# Antibody mutations against an HTH cro/C1-type domain-containing protein

The target, a bacterial HTH cro/C1-type domain-containing protein: MKKRDLFAEMMQGIGEMEAHREGKITLRQYEVEERPAPEVSASEIVALRKKMHMSQQVFARRFRISTGTLRKWEQAKAKPNAQAAVLIRLVEQYPDMAERLAAI

The starting Fv, numbered sequentially along each chain: VH: QVQLLESGGGLVQPGGSLRLSCAASGFTEGINLESWVRQAPGKGLEWVSGIYTGIGDTYYADSVKGRFTISRDNSKNTLYLQMNSLRAEDTAVYYCAREPDDDDSLGSFAYWGQGTLVTVSS VL: QSVLTQPPSASGTPGQRVTISCSGSSSNIGAGEVSWYQQLPGTAPKLLIYKDDERPSGVPDRFSGSKSGTSASLAISGLQSEDEADYYCSAWDYSLSALVFGGGTKLTVL

A model of the two together, with the target as the first chain:
């Protein structure tokens, strides 16, 4: 089961194939599940970074944030915004994603 | 009052097994690498295996993969090293070591036990 | 196997500055952070430097670390007789997925 983000434009192909099984559903009418941004705890951020064997400075650079921001997240003094939380979950689930982020 | 205390060392024949223990006290909860580091008589330090507290991920030196198993009993704050298929070259003092509580540490060991001697000899 | 190379020995007289080198590769020192340990005879190692150049609480400021490329250096200024010990560098090696130590440097204070 692939969790896709709620960027419906990129999910059209999968949903359209399932909807076409009866030939009665138009491309305009998809049921898109409302997905709130994932919540990522301070300990989960530390765990991911340490599993990757990255310093706070290197990890922050990969996510294009300041080291100070990352430290606040890891100390639970601030929470990642929605986009950052999604990126953290992607890197956690797909080990090659950190290298892909460094290439952009 | 931070402390690491190893136990379980001793004399064992080649091919034998031994389990080392390391009781930890005085540490705060966190994600910290706890490791076994050994030192053969008259030789340098060699990292053997590590486990991250809190998440349980494990790592092994190539020299011990498949023979040694690191584990942790979180309720007792005790680190273990199960050593199987022991060889003469495993003879060493085995230290328990742990990172500081600093979340930005990466395999730097601020805390060490006294060591426990393992001798593998016929 | 250790891939970090240290000189087997070093020496100096009281008051001098001595340095101990640690040569690695792009898979360890070049990719990550270096730590340094002091081991007095008959004792467990003691952390002197971590994160390349930071001292833990209680380590005198005459100990300092630096890193350039794939090499690291420990400097001891104002050398004292109690500094006579073995010194080890360490770093994570990303190719081995393991922590590695240098072979150690025996420092003699003359």
């Amino acid at each position: 089961m692939k969790k896709r983000d709620l960027f419906a434009e990129m999910m059209q192909g999968i949903g359209e194939m399932e909807a076409h099984r009866e030939g009665k559903i138009t491309l305009r009418q998809y049921e898109v599940e409302e997905r709130p941004a994932p919540e990522v705890s301070a300990s989960e951020i530390v765990a991911l970074r340490k599993k990757m064997h990255m310093s706070q400075q290197v990890f922050a650079r990969r996510f294009r944030i300041s080291t100070g921001t990352l430290r606040k997240w890891e100390q639970a003094k601030a929470k990642p915004n929605a986009q950052a939380a999604v990126l953290i979950r992607l890197v956690e689930q797909y080990p090659d994603m950190a290298e892909r982020l460094a290439a952009i | 009052q931070v402390q690491l205390l190893e136990s379980g060392g001793g004399l064992v024949q080649p091919g034998g097994s031994l389990r080392l223990s390391c009781a930890a006290s005085g540490f705060t909860e966190g994600i910290n690498l706890e490791s076994w580091v050994r030192q053969a008589p008259g030789k340098g330090l060699e990292w053997v295996s590590g486990i991250y507290t809190g998440i349980g991920d494990t790592y092994y030196a190539d020299s011990v993969k498949g023979r040694f198993t690191i584990s942790r009993d979180n309720s007792k704050n005790t680190l273990y090293l199960q050593m199987n298929s022991l060889r003469a070259e495993d003879t060493a003092v085995y230290y328990c070591a742990r990172e500081p509580d600093d979340d930005d540490s990466l395999g730097s060991f601020a805390y060490w036990g006294q060591g426990t001697l393992v001798t593998v000899s016929s | 196997q250790s891939v970090l190379t240290q000189p087997p020995s070093a020496s100096g007289t009281p008051g001098q500055r001595v340095t101990i080198s640690c040569s690695g590769s792009s898979s360890n020192i070049g990719a990550g952070e270096v730590s340094w340990y002091q081991q007095l005879p008959g004792t467990a190692p003691k952390l002197l430097i971590y994160k390349d150049d930071e001292r833990p609480s209680g380590v005198p400021d005459r100990f300092s670390g630096s890193k350039s490329g794939t090499s690291a250096s420990l400097a001891i200024s104002g050398l004292q007789s109690e500094d006579e010990a073995d010194y080890y560098c360490s770093a994570w090696d990303y190719s081995l997925s393991a922590l590695v130590f240098g072979g150690g440097t025996k420092l003699t204070v003359l």

All structures here are modelled, so read every effect on binding as a prediction, not a measurement.

## The VH loops

Step 1. How would mutating VH aspartate 57 to tryptophan and VH aspartate 103 to phenylalanine change engagement with the target?

Prediction: It weakens engagement. In CDR-H2, Trp57 lies against target Ala47 and Lys51 but forfeits the aspartate's salt bridge to Lys51. In CDR-H3, Phe103 keeps a backbone hydrogen bond to target Arg49 while shifting from Val46 to Glu74 and Gln75. Removing two acids beside a basic helix may be costly, though their effects cannot be separated.

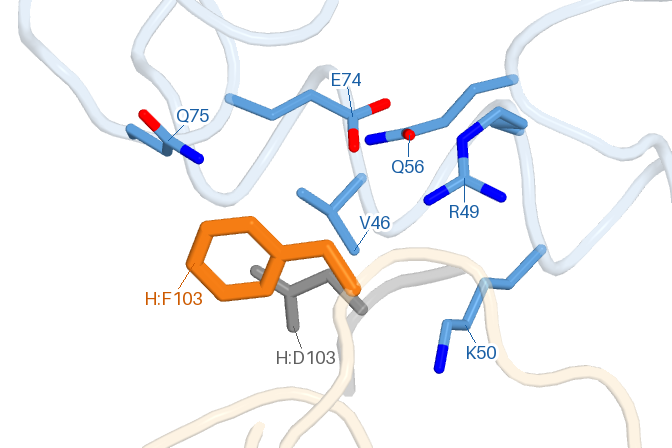
VH aspartate 103 (gray) to phenylalanine (orange), with target Val46, Arg49, Glu74 and Gln75 (blue). The close-ups each come from a single predicted structure, whose polar contacts are dashed; the text follows the consensus of the predictions, so the two can differ.

Step 2. Will VH asparagine 32 to isoleucine, with VH aspartate 104 to asparagine, let the binder engage more strongly?

Prediction: No, about as strongly. Either residue at 32 only grazes target Lys50. Asn104 loses the salt bridge to target Arg49 but still hydrogen-bonds to the Gln56 backbone, suggesting that this charge is dispensable.

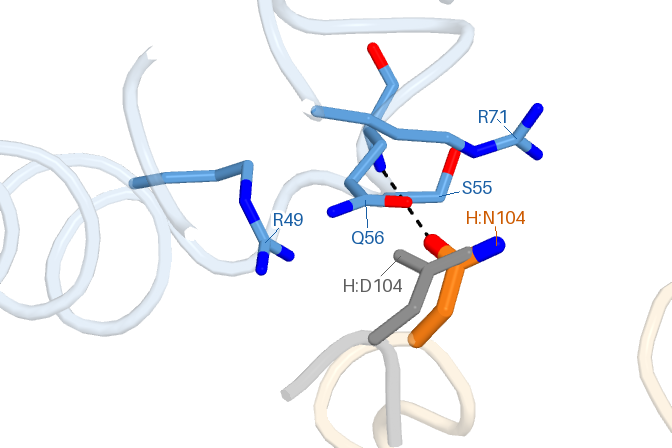
VH aspartate 104 to asparagine, with target Arg49 and Gln56.

Step 3. Does VH tyrosine 52 to valine outperform the incumbent, the best design so far?

Prediction: No, it underperforms by a wide margin. Tyr52 rests against target Lys50 and His53, whereas the mutant cannot be placed reliably on the target. Valine, short and branched near the backbone, may fill this space poorly.

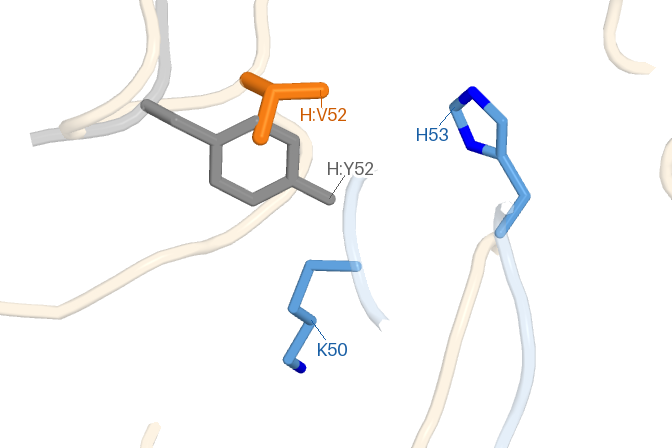
VH tyrosine 52 to valine, with target Lys50 and His53.

## Around target Lys50 and His53

Step 4. With VL tyrosine 94 to phenylalanine, does the binder still hold on as well?

Prediction: Yes, just as well. This CDR-L3 residue loses its hydrogen bond to the backbone of target His53, but the ring stays against that histidine. The hydroxyl appears optional.

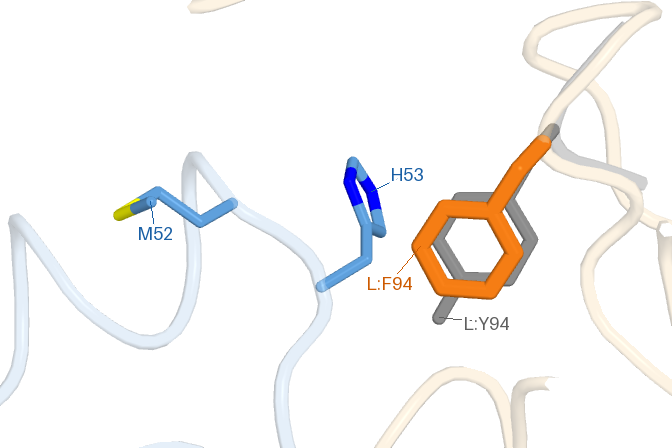
VL tyrosine 94 to phenylalanine, with target Met52 and His53.

Step 5. What is the verdict on VH serine 105 to lysine?

Prediction: Neutral. Ser105's backbone hydrogen bond to target Lys50 disappears, and Lys105 finds no lasting partner. VH Asp103 gains a salt bridge to Lys50 and VH Leu106 moves against it, which may compensate.

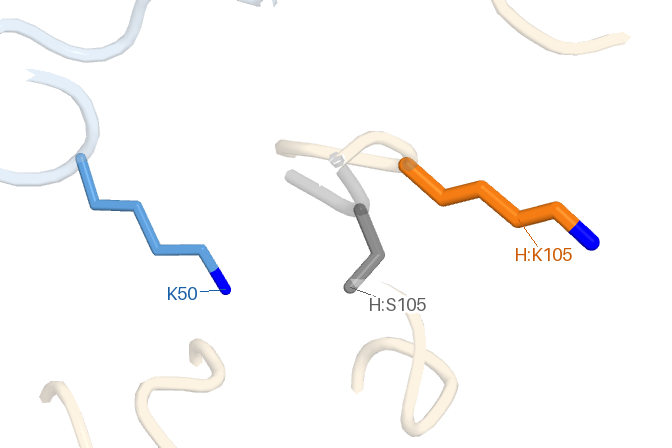
VH serine 105 to lysine, with target Lys50.

Step 6. In which direction does VH tyrosine 52 to glutamine push binding?

Prediction: It stays about level. Gln52 trades the ring's packing for a hydrogen bond to the backbone of target Lys50. VH Glu99 loses its salt bridge to Lys50, while VH Leu33 reaches target His53. An aromatic ring seems unnecessary at 52, and glutamine may succeed where valine fails through its longer reach.

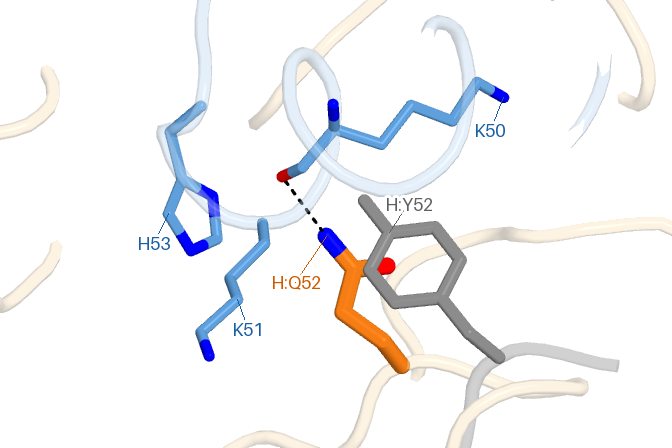
VH tyrosine 52 to glutamine, with target Lys50, Lys51 and His53.

Step 7. How would VH isoleucine 31 to leucine, with VL tryptophan 92 to asparagine, change engagement?

Prediction: It weakens engagement severely, leaving no trustworthy bound arrangement. In the incumbent, CDR-H1's Ile31 covers target Val46, Ala47 and Lys50, and Trp92 presses on His53. Altered branching at one site or the missing ring at the other could be responsible.

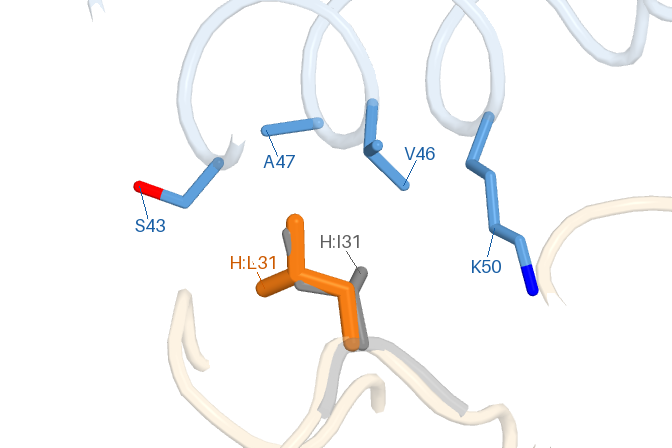
VH isoleucine 31 to leucine, overlaid on the earlier design's pose, with target Val46, Ala47 and Lys50.

Step 8. Will VH aspartate 57 to tyrosine, with VL tyrosine 94 to phenylalanine, give stronger engagement?

Prediction: No, weaker. Tyr57 replaces the salt bridge to target Lys51 with a hydrogen bond, and Phe94 again keeps only its packing on His53. Since Phe94 alone is neutral, suspicion falls on the bulky, uncharged Tyr57.

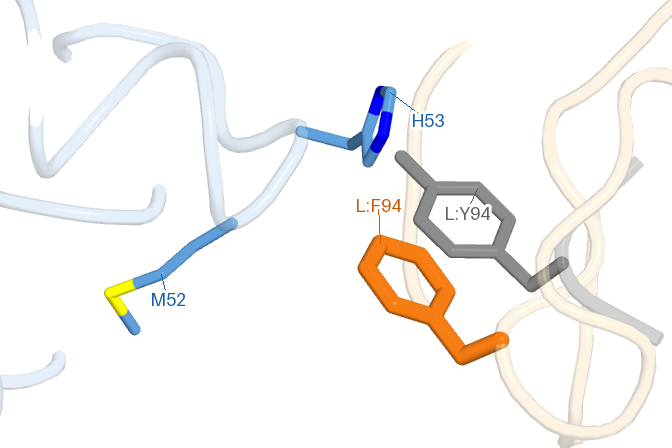
VL tyrosine 94 to phenylalanine, with target Met52 and His53.

Step 9. Does VH serine 105 to aspartate, with VL tyrosine 94 to aspartate, outperform the incumbent?

Prediction: No, it underperforms. Asp105 merely brushes target Lys50, losing the backbone hydrogen bond, and Asp94 lets go of His53. Position 105 tolerates losing that bond in step 5, so the missing ring is a plausible, unproven cause.

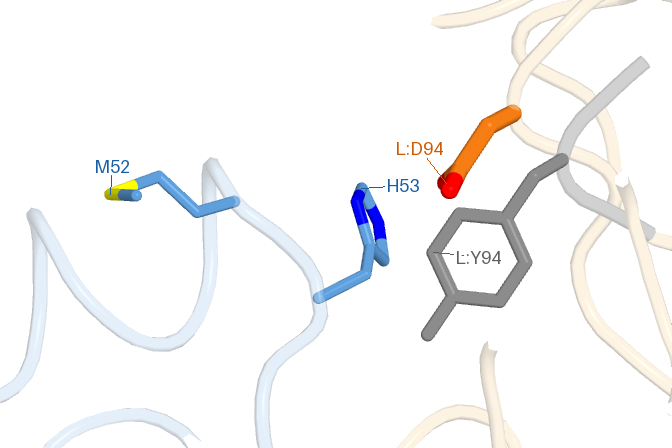
VL tyrosine 94 to aspartate, with target Met52 and His53.

## CDR-H3 and the neighboring loops

Step 10. With VH leucine 106 to threonine, does the binder still hold on as well?

Prediction: Yes, and even better. Thr106 keeps leucine's contacts with target His53 and Met54 but releases Ser55. VH Asp104 drops its Arg49 salt bridge and now bonds to target Gln56 backbone to backbone. In CDR-L1, VL Ala31 gains a backbone hydrogen bond to target Arg62, and VL Glu33 meets Val58. The smaller side chain may let VL settle closer. This variant becomes the incumbent.

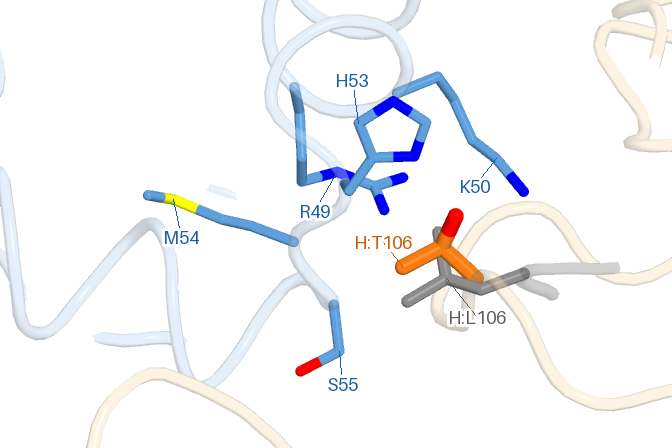
VH leucine 106 to threonine, with target His53, Met54 and Ser55.

Step 11. What is the verdict on VH aspartate 57 to threonine?

Prediction: Detrimental. In this incumbent Asp57 lies against target Lys51 without a salt bridge, and Thr57 hardly reaches it. VH Tyr59 also slips off target His53. This lone mutation suggests that aspartate's fit or charge matters even without direct ion pairing.

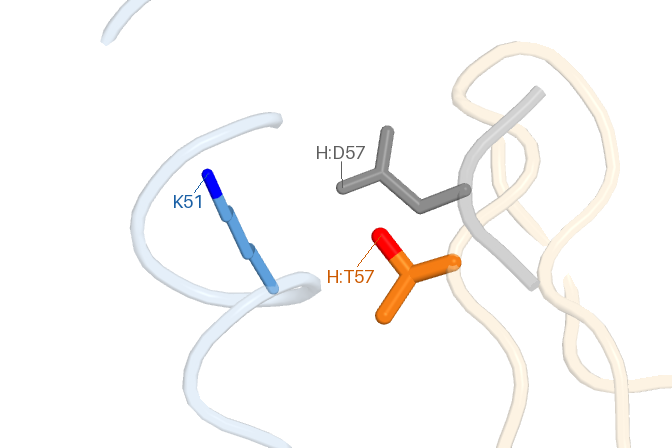
VH aspartate 57 to threonine, with target Lys51.

Step 12. In which direction does VH isoleucine 31 to serine, with VH aspartate 57 to glutamate, push binding?

Prediction: Downward. Ser31 makes a backbone hydrogen bond to target Lys50 but gives up isoleucine's packing on Val46, Ala47 and Lys50. Glu57 still touches target Lys51. Lost hydrophobic cover or the longer acid could explain the decline.

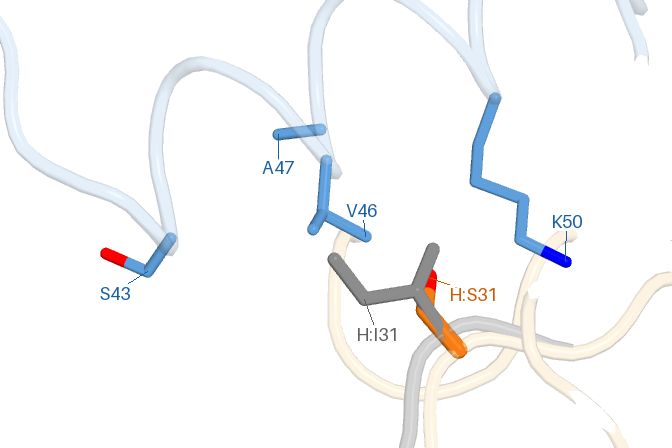
VH isoleucine 31 to serine, with target Val46, Ala47 and Lys50.

Step 13. How would VH tyrosine 52 to leucine, with VL tyrosine 94 to phenylalanine, change engagement?

Prediction: It strengthens engagement. Leu52 abandons tyrosine's packing and hydrogen bonds at target Lys50 and His53 to lie against Lys51, perhaps matching that lysine's hydrocarbon stem. Phe94 sheds hydrogen bonds to the target backbone at Met52 and His53 but packs against His53 and Met54. Nonpolar fit may outweigh the lost bonds, though neither mutation is tested alone in this background. Both join Thr106 in the incumbent.

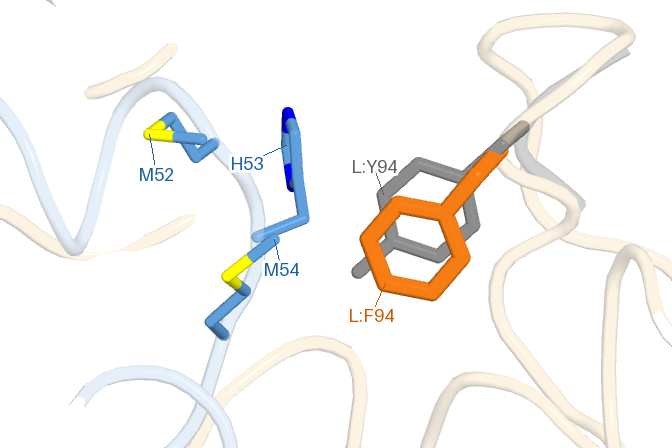
VL tyrosine 94 to phenylalanine, with target Met52, His53 and Met54.

Step 14. Will VH leucine 52 to tyrosine, with VH aspartate 103 to isoleucine, give stronger engagement?

Prediction: No, weaker. Tyr52 recovers its former contacts. Ile103 touches target Val46 and keeps the backbone hydrogen bond to Arg49, but not the one to Lys50. VL Ala31 and Glu33 lose target Arg62 and Val58, so the pair may pull VL away.

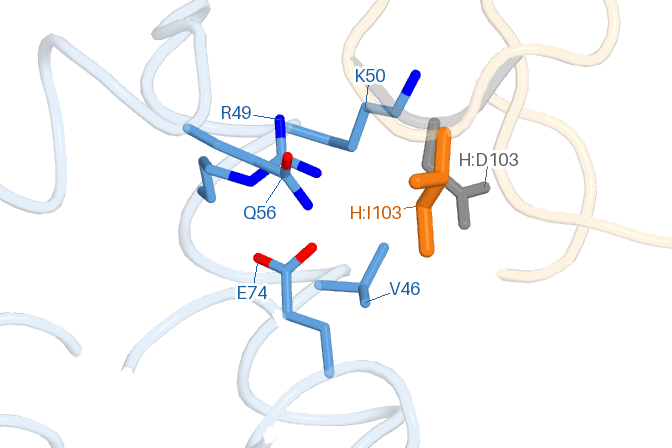
VH aspartate 103 to isoleucine, with target Val46, Arg49 and Lys50.

## CDR-L1 and the VH contacts

Step 15. Does VL glutamate 33 to asparagine outperform the incumbent?

Prediction: No, performance is on par. Asn33 preserves the hydrogen bond to target Ser55 but loses Val58, while VH Asp104 regains its salt bridge to target Arg49. Hydrogen bonding seems more useful than charge at 33.

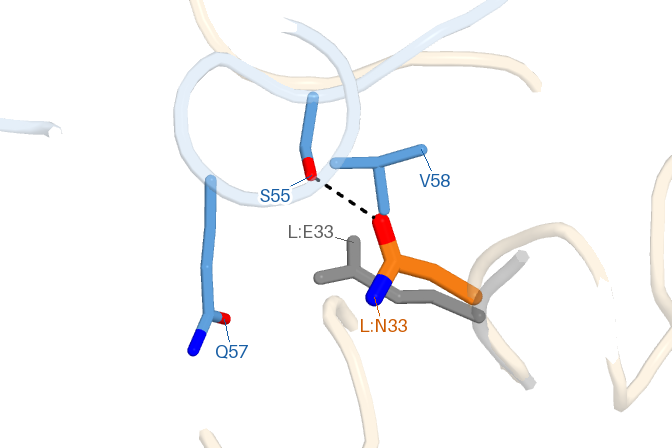
VL glutamate 33 to asparagine, with target Ser55 and Val58.

Step 16. With VH aspartate 57 to glutamate and VL glycine 32 to alanine, does the binder still hold on as well?

Prediction: No, it holds on less well. Glu57 only skims target Lys51, and Ala32 loses glycine's faint contact with Val58. VH Tyr59's hydrogen bond to target His53 and VL Phe94's packing there also vanish. Keeping the charge at 57 may not suffice, although alanine could equally disturb its loop.

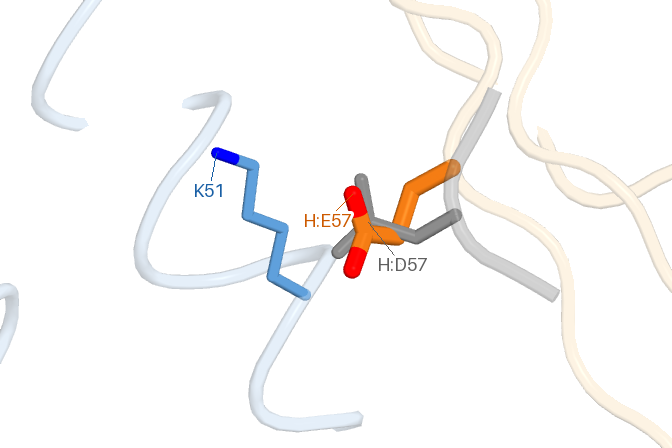
VH aspartate 57 to glutamate, with target Lys51.

Step 17. What is the verdict on VH isoleucine 55 to phenylalanine, with VL glutamate 33 to serine?

Prediction: Detrimental. Where Ile55 grazes target Ala47, Phe55 covers Ala47 and Lys51, but VH Asp57 loses Lys51. Ser33 scarcely reaches target Ser55 or Val58, and its hydrogen bond is gone. Crowding by the ring or serine's shortness could be the cause.

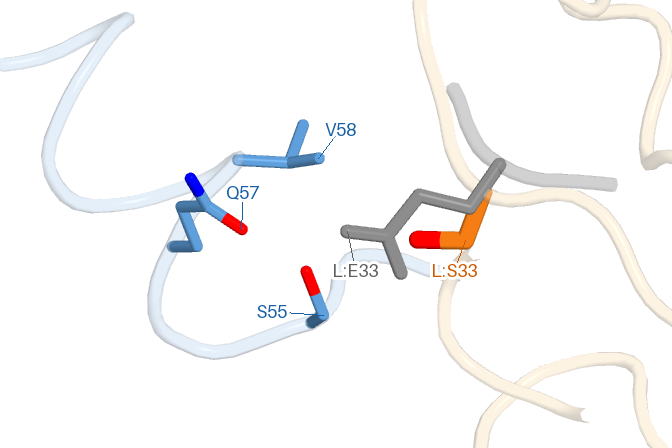
VL glutamate 33 to serine, with target Ser55 and Val58.

Step 18. In which direction does VH leucine 52 to asparagine, with VH threonine 106 to arginine, push binding?

Prediction: Downward. Asn52 exchanges leucine's packing on target Lys51 for glancing contacts. Arg106 keeps target His53 and Met54 and hydrogen-bonds to the Lys50 backbone, but brings positive charge close to that lysine. Repulsion and lost packing may both contribute.

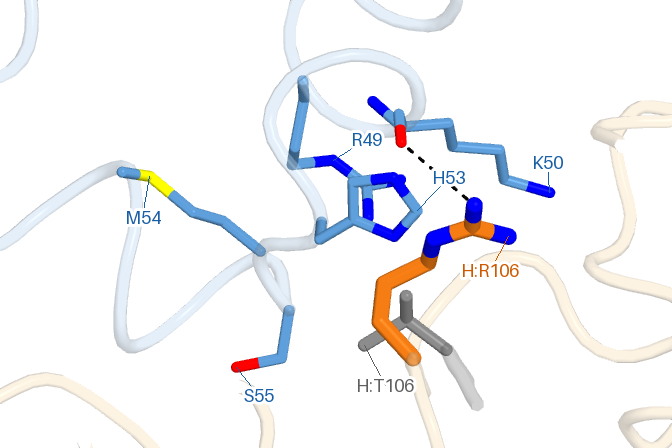
VH threonine 106 to arginine, with target Lys50, His53 and Met54.

## The whole interface

The best design comes from step 13 and carries VH Leu52, VH Thr106 and VL Phe94. It is predicted to bind far better than the start, with moderate confidence in the modelled interface.

Its sequence: VH: QVQLLESGGGLVQPGGSLRLSCAASGFTEGINLESWVRQAPGKGLEWVSGILTGIGDTYYADSVKGRFTISRDNSKNTLYLQMNSLRAEDTAVYYCAREPDDDDSTGSFAYWGQGTLVTVSS VL: QSVLTQPPSASGTPGQRVTISCSGSSSNIGAGEVSWYQQLPGTAPKLLIYKDDERPSGVPDRFSGSKSGTSASLAISGLQSEDEADYYCSAWDFSLSALVFGGGTKLTVL

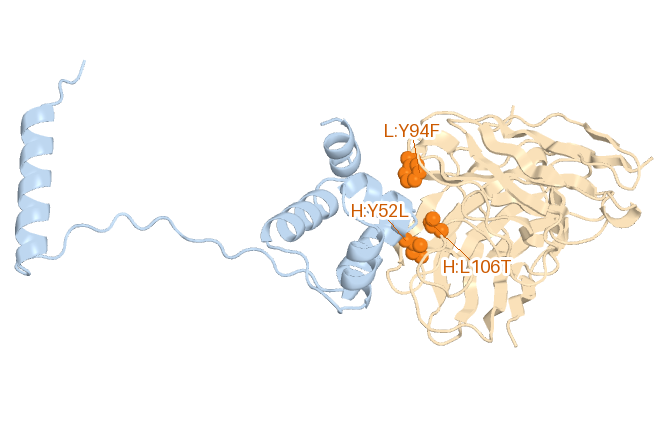
The final complex, with the target pale blue, the binder pale orange and side chains that differ from the start as orange spheres.

Along the target helix bearing Ala47, Lys50 and Lys51, the predictions favor hydrophobic VH Ile31 and Leu52, with the short acid Asp57 beside Lys51. VH Glu99 forms a salt bridge to Lys50, and the backbones of VH Asp103 and Ser105 hydrogen-bond to it.

At the target's His53–Met54 loop, they favor compact VH Thr106 and aromatic VL Trp92 and Phe94, with VH Leu33 and Tyr59 also surrounding the histidine. Farther along, VL 33 suits a polar side chain long enough to reach target Ser55.

The predictions most clearly disfavor valine at VH 52 and threonine at VH 57, and every other replacement for Asp57 also appears in a weaker variant. With less certainty, because the mutations come in pairs, they discourage replacing VH Ile31, putting hydrophobic residues at VH 103, removing the VL rings at 92 and 94, and bringing positive charge to VH 106.